The target was thioredoxin from Polyporaceae, a small protein that reduces disulfide bonds. Its binding site was a largely hydrophobic surface bordered by loops with exposed backbone.

Target sequence: MVVKAISGIEEYHSIINSDKVVLVEFWAQWCGPCRVMSPVFENMSNGTNGIQFFKVNIDDEDAISGEIGVRSIPMFVAFQHGRKIDQFIGASPPGLETLIHKVKASA

Starting minibinder sequence: DEEFERAFREFRRELREKVRRGEAKIIYEEPEGLMAYEEDGAVYVLLPNGQAMVFFRRKDAEEFIEIVRELRR

Predicted structure:
């Protein structure tokens, strides 16, 4: 299953205002750590219930990136009810797994 | 897991080759730890635990590196 890319600020706001936990990867094609981590994110999306997984290409979505304040990538941000509830920065499977476990407990 | 580790080793090897060819510049390097280098205006940071990220601005990367070094003391 492919993680869906968010297109445009309106879709972004609709997605993060979900009652369910939404986990978003902020990435770019030129980002080596992102390319290494994207398959890991995809695999975790297939193995995790109760969380919706999406991705945002920062080169395509200036408004979204600016609103959340992305300074480094890959950046993983969890949203619920339109609010950022947690985040993790960097390519690290154990770090992402920890984020997912934490936000599942709040879901 | 094994696929991630192999890809990460290849990524690190490619970084070292880029530095050797002058395509990237070392900003900070510890013998067994934190490493940072700049390519095309972006700064890549590799932490001792294998975590890696890219900062869009050198100043932000330098602030992050300083924080990590302080926490490791």
């Amino acid at each position: 299953m492919v993680v869906k890319a968010i297109s445009g600020i309106e879709e972004y706001h609709s997605i993060i205002n979900s009652d369910k936990v939404v986990l978003v990867e902020f990435w770019a094609q030129w980002c080596g750590p992102c390319r290494v981590m994207s398959p890991v994110f995809e695999n975790m999306s297939n193995g995790t219930n109760g969380i919706q997984f999406f991705k945002v290409n920062i080169d395509d979505e200036d408004a979204i990136s600016g609103e959340i304040g992305v300074r480094s990538i890959p950046m993983f941000v969890a949203f619920q009810h339109g609010r950022k509830i947690d985040q993790f920065i960097g390519a690290s499977p154990p770090g992402l797994e920890t984020l997912i476990h934490k936000v599942k407990a709040s879901a | 897991d094994e696929e991630f580790e192999r890809a990460f080793r290849e990524f690190r090897r490619e970084l070292r080759e880029k530095v050797r060819r002058g395509e990237a510049k070392i900003i900070y390097e510890e013998p067994e730890g934190l490493m940072a280098y700049e390519e095309d205006g972006a700064v890549y940071v590799l932490l001792p635990n294998g975590q890696a990220m890219v900062f869009f601005r050198r100043k932000d990367a330098e602030e992050f590196i300083e924080i990590v070094r302080e926490l490791r003391r």

Binder strand 4 and the following loop lay across the site, with Ala52, Val54 and Phe56 forming backbone hydrogen bonds to target Ala91, Ile73 and Arg71, respectively. Binder helix 1 covered target Pro33 and Val36. All structures and binding outcomes described here came from computational prediction rather than measurement. Each design was made from, and compared with, the best sequence so far, called the template.

Design 1, F4D+Q51L, was expected to greatly reduce affinity. Binder Phe4 had rested against target Val36, Met37, Val40 and Pro93, while binder Gln51 hydrogen-bonded to the backbone of target Ile89. No reliable binding mode emerged, plausibly because aspartate brought charge to a nonpolar patch and the leucine side chain could not hydrogen-bond.

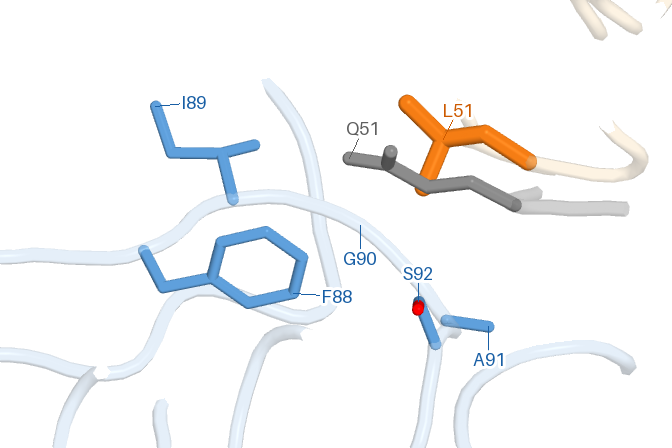
Q51L is shown with the old side chain in gray, the new one in orange and target Phe88 through Ser92 in blue. Here and below, any dashes link polar atoms that lie close in one sampled model; the description keeps to bonds found in a majority of the models.

Design 2, F11L, outperformed the starting sequence in silico and became the template. Binder Phe11 had touched target Gly32 and Pro33, whereas leucine touched only Pro33, and binder Phe4 lost contact with target Val40. The smaller side chain may have fitted more easily, but the contacts did not explain the gain.

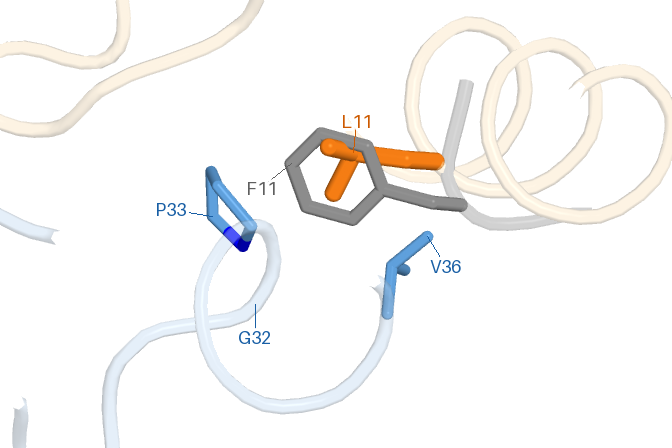
F11L is shown beside target Gly32, Pro33 and Val36.

For design 3, A42T+Y44F+Q51Y+F56A, the predicted effect was strongly negative, and the binder could not be placed with confidence. Binder Phe56 had nestled among target Trp30, Ile58, Val70, Arg71 and Ile73, a pocket alanine would probably leave empty. That loss could not be separated from the mutations near target Trp30, Pro33 and Ile89.

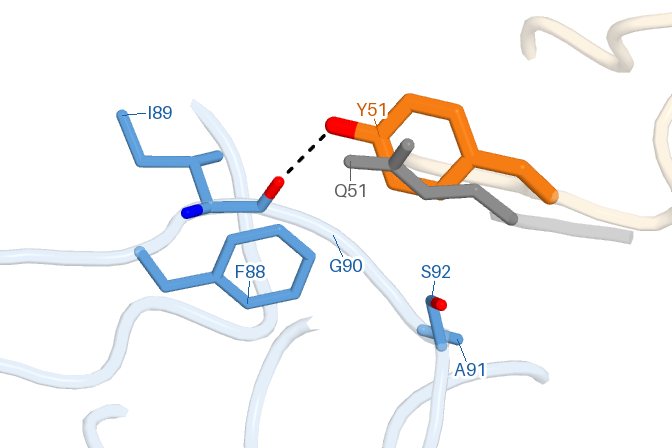
Q51Y is shown beside target Phe88 through Ser92.

Design 4, L46F, was computed to be about neutral and was not retained. Neither side chain at binder position 46 steadily touched the target. New contacts elsewhere, from binder Phe8 to target Val36 and Ala91 and from binder Phe56 to target Ser72, brought no evident benefit.

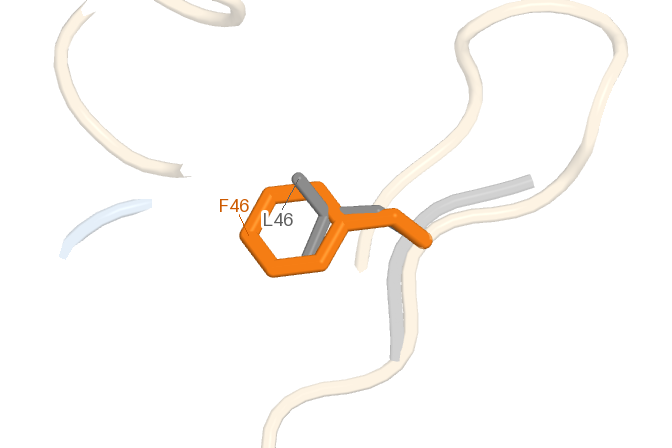
L46F is shown with no target residue close enough to draw.

Design 5, D1A+A7G+L11D+V54E, was expected to be a much weaker binder and gave no dependable complex. Binder Ala7 had touched target Val36, and binder Leu11 and Val54 had covered target Pro33, with the valine also reaching target Trp30. Burying carboxylates there would likely be costly, and glycine may have loosened the helix. Binder Asp1 had made no lasting contact.

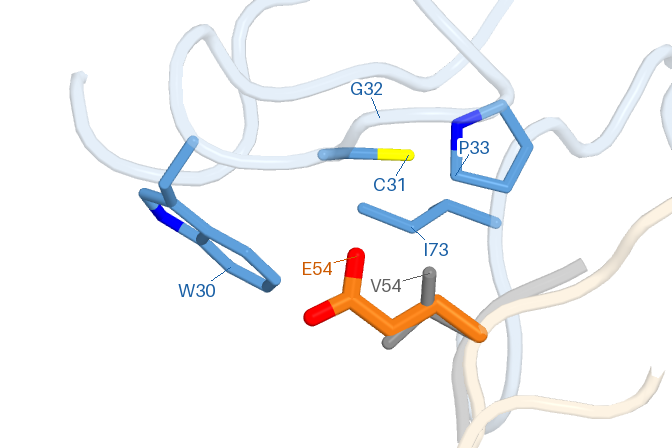
V54E is shown beside target Trp30, Cys31, Pro33 and Ile73.

Design 6, Q51N, was expected to leave affinity about unchanged, and the template was kept. The shorter amide gave up contact with target Phe88 but hydrogen-bonded to the backbone of target Ala91 as well as Ile89, apparently an even exchange.

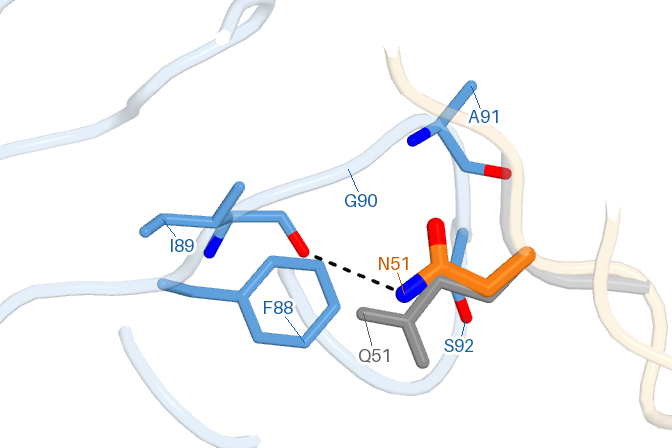
Q51N is shown beside target Phe88 through Ser92.

Design 7, D60T, underperformed in silico. Binder Asp60 had formed a salt bridge with target Arg71. Threonine still touched the arginine but could not balance its charge, suggesting that the ion pair contributed more than simple contact did.

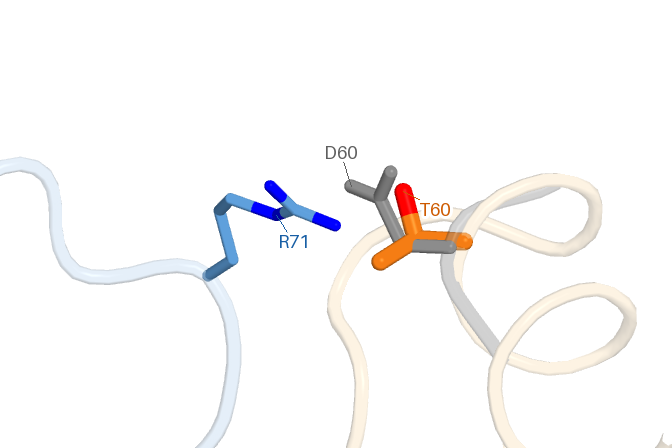
D60T is shown beside target Arg71.

Design 8, F4L+F55M+F56I+D60Y, was computed to be highly unfavorable. Binder Ile56 kept the backbone hydrogen bond to target Arg71 but no longer reached target Trp30, Ile58 or Val70, and binder Tyr60 lacked the salt bridge. Binder Leu4 lost target Val36 and Ala91 while gaining Val40, and binder Met55 preserved the contact with target Ser72. Several of these losses probably added together.

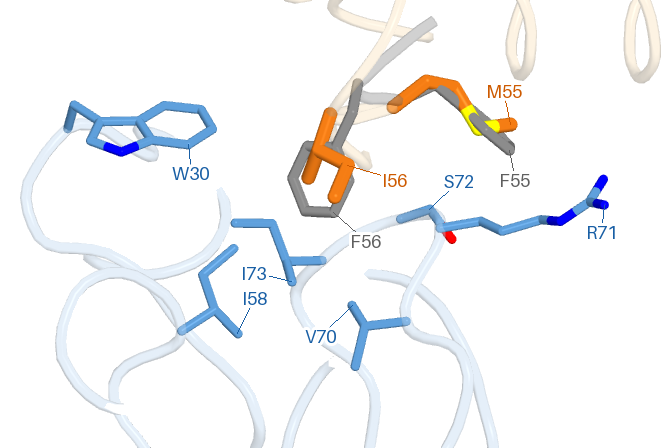
F56I+F55M is shown beside target Trp30, Ile58 and Val70 through Ile73.

Design 9, L34I+A42V+Q51N+F56L, was expected to enhance affinity, and all four mutations entered the template. Binder Val42 pressed against target Trp30, which alanine had only grazed. Binder Leu56 lost target Ile73 but, unlike isoleucine, still reached Trp30, Ile58 and Val70, perhaps because leucine branches farther from the backbone. Binder Ile34 made no steady contact and Q51N alone had been neutral, so better packing around the tryptophan was a plausible but unisolated cause.

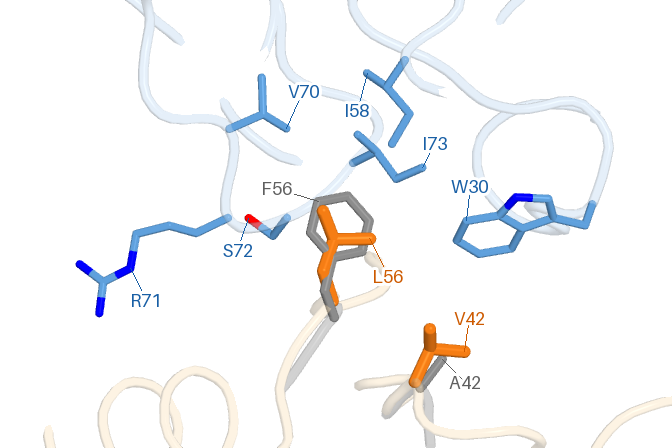
F56L+A42V is shown beside target Trp30, Ile58 and Val70 through Ile73.

Design 10, V42E+V54Y+F55L+L56F, underperformed severely in silico, with no well-defined binding mode. Binder Val42 and Val54 had both lain against target Trp30, where a charge or a bulky ring may have been hard to accommodate. Binder Phe55 had touched target Ser72, and phenylalanine at position 56 had been tolerated in earlier templates.

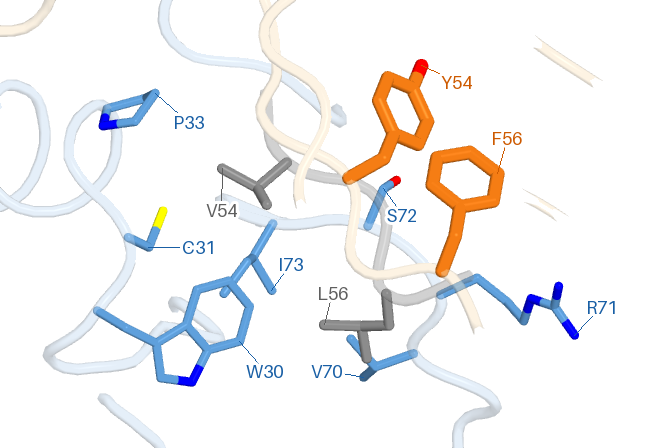
V54Y+L56F is shown beside target Trp30, Pro33 and Val70 through Ile73.

For design 11, F8I, the predicted effect was negligible, and the mutation was not kept. Binder Ile8 settled against target Val36, which phenylalanine had only brushed. Binder Phe4 gained target Met37 and Ala91 while binder Leu11 lost Val36, suggesting that packing along the helix was merely redistributed.

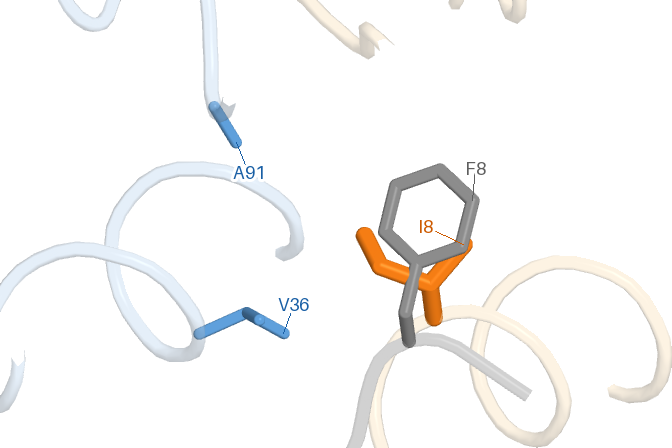
F8I is shown beside target Val36 and Ala91.

Design 12, A7V+A52T+F55D+L56P, was expected to reduce affinity sharply and could not be positioned reliably. Binder Leu56 had shared a backbone hydrogen bond with target Arg71, a pairing that proline, with its rigid ring and missing amide hydrogen, could disrupt. The larger replacements for binder Ala7 and Ala52 may also have crowded target Val36 and Pro33, while F55D removed the ring beside target Ser72.

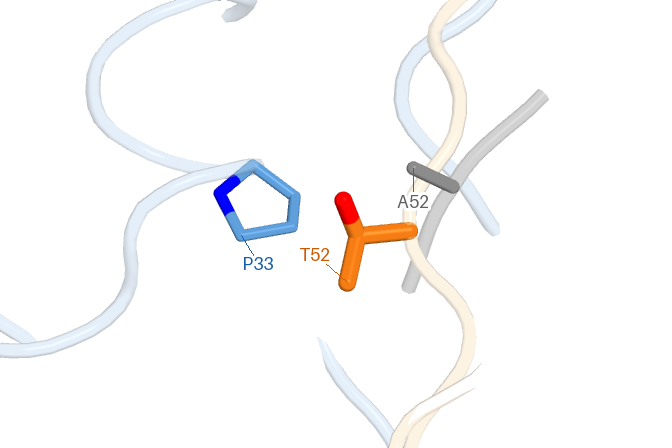
A52T is shown beside target Pro33, with the variant laid onto the earlier design's pose.

Design 13, E14Q+E63Q, roughly matched the template in silico and was not adopted. Binder Glu14 had skimmed target Arg35, and binder Glu63 had formed a salt bridge with target Arg71. Neither glutamine held a steady contact. This bridge appeared dispensable, possibly because binder Asp60 remained available to the same arginine.

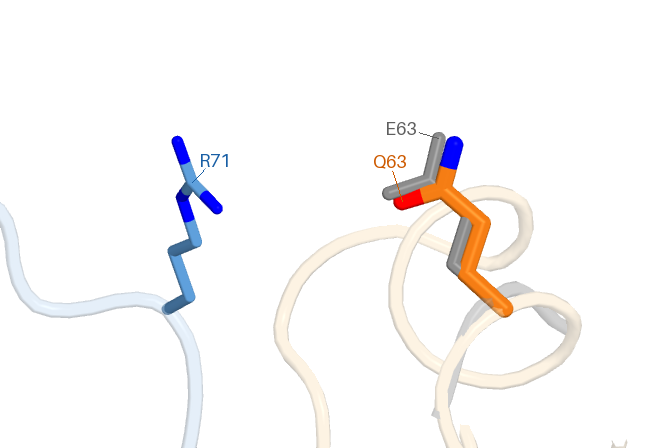
E63Q is shown beside target Arg71.

Design 14, Y44I+L46F, was expected to be a stronger binder and became the template. Binder Ile44 touched target Pro33 as tyrosine had, binder Phe46 stayed off the interface, and binder Val54 gained contact with target Cys31. Because L46F had been neutral in an earlier template, a better fit of the compact isoleucine seemed likely, although the mutations may have acted together.

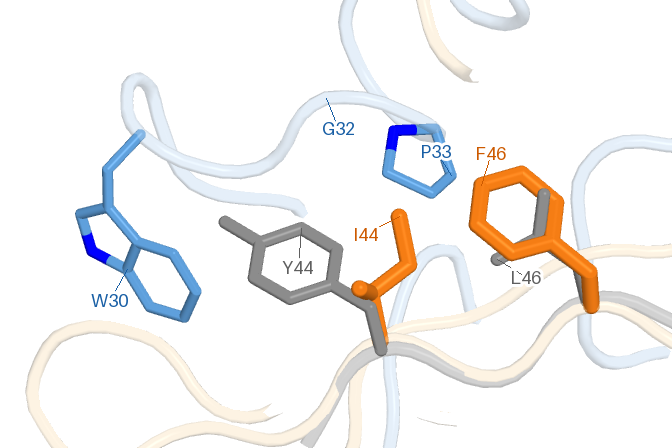
Y44I+L46F is shown with target Trp30, Gly32 and Pro33.

Design 15, P31E, had essentially no predicted effect and was not carried forward. Neither proline nor glutamate at this binder loop position made sustained contact with the target.

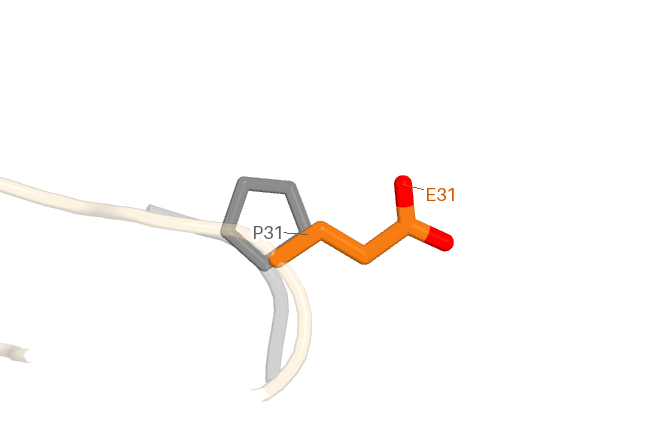
P31E is shown with no target residue close enough to draw.

Design 16, A7N+I44K+A52P+L56N, was computed to be very unfavorable and yielded no trustworthy complex. Polar or charged groups replaced the nonpolar side chains facing target Val36, Pro33 and the pocket beside Trp30. Proline may also have broken the backbone pairing of binder residue 52 with target Ala91.

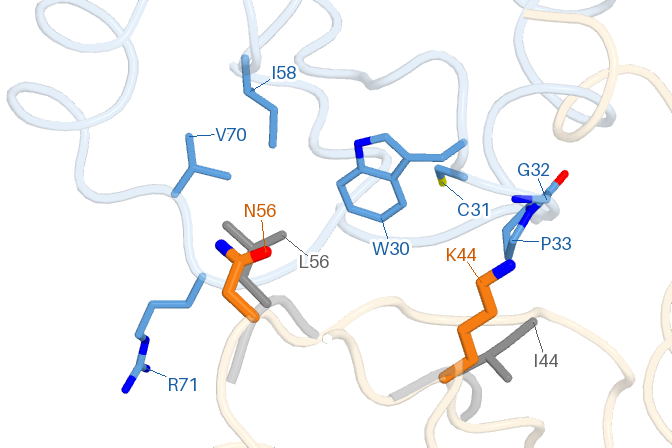
L56N+I44K is shown beside target Trp30, Pro33, Ile58, Val70 and Arg71, with the variant laid onto the earlier design's pose.

For design 17, F4L+I44V+D60E+E63R, the predicted effect was negative. Binder Leu4 retained target Pro93 but lost Val36 and Val40, while binder Val44 still met target Pro33. Binder Glu60 touched target Arg71 without forming the salt bridge, hinting that geometry mattered as well as charge. Binder Arg63 made no steady contact, and no single cause was isolated.

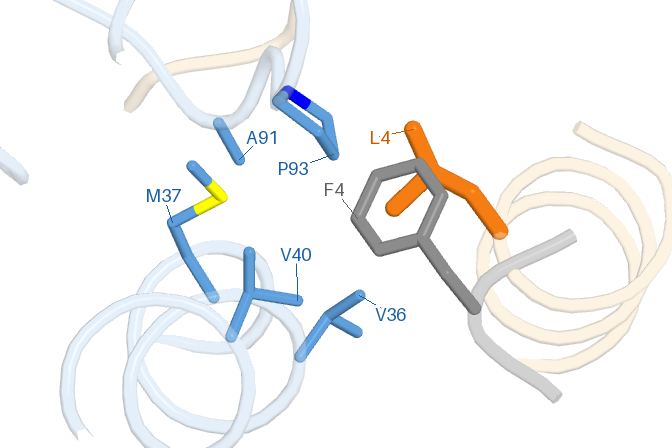
F4L is shown beside target Val36, Met37, Val40, Ala91 and Pro93.

Design 18, F4H+G50N+A52K+F55T, was expected to be a far weaker binder. The binder shifted on the site: its Lys52 lay against target Phe88 and Ser92 instead of Pro33, and its Thr55 paired with the backbone of target Ile73. Binder His4 kept only target Val40, and binder Asn50 remained peripheral. Lysine may have been too large for the alanine's place, pushing the strand out of register.

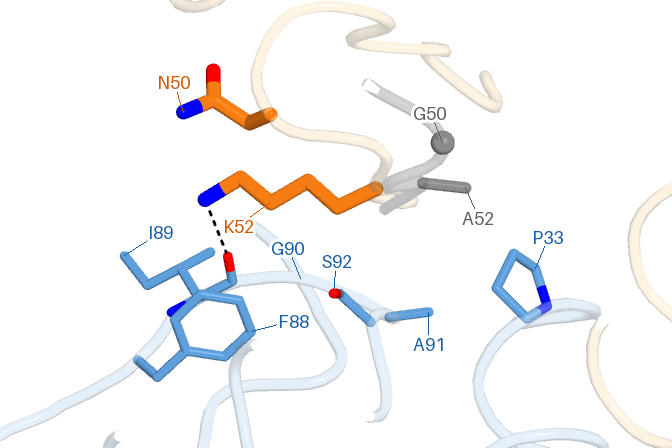
A52K+G50N is shown beside target Pro33 and Phe88 through Ser92.

The best overall was design 14, which carried F11L+L34I+A42V+Y44I+L46F+Q51N+F56L. It far outperformed the starting sequence in silico, and its interface was predicted with confidence.

Final sequence: DEEFERAFRELRRELREKVRRGEAKIIYEEPEGIMAYEEDGVVIVFLPNGNAMVFLRRKDAEEFIEIVRELRR

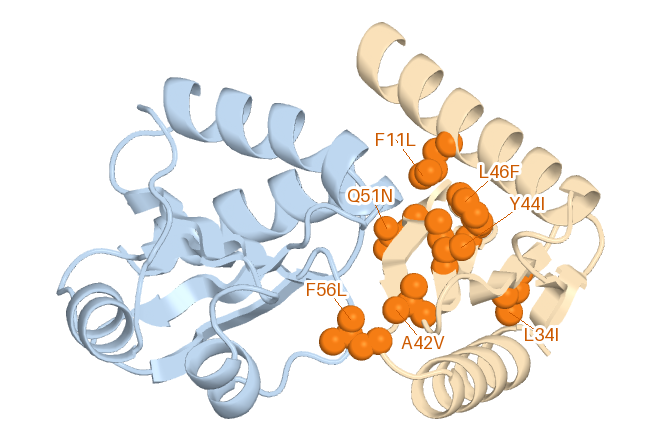
The final complex is shown with the target in pale blue, the binder in pale orange and the side chains that differ from the start as orange spheres.

Overall, the predictions favored a binder whose backbone at positions 52, 54 and 56 paired with target Ala91, Ile73 and Arg71. Around target Trp30 and Pro33, they favored compact nonpolar side chains, namely binder Leu11, Val42, Ile44, Ala52 and Val54, with leucine or phenylalanine at position 56 reaching target Ile58 and Val70. The better designs also kept binder Phe4 and Ala7 against target Val36, an amide at binder position 51 beside the backbone of target Ile89, and binder Asp60 paired with target Arg71. The predictions disfavored losing that salt bridge. On the evidence of combined mutations, they also disfavored charged or polar groups on the hydrophobic surface, an underfilled pocket at binder position 56, bulky side chains at 52 or 54, and proline where the backbones paired.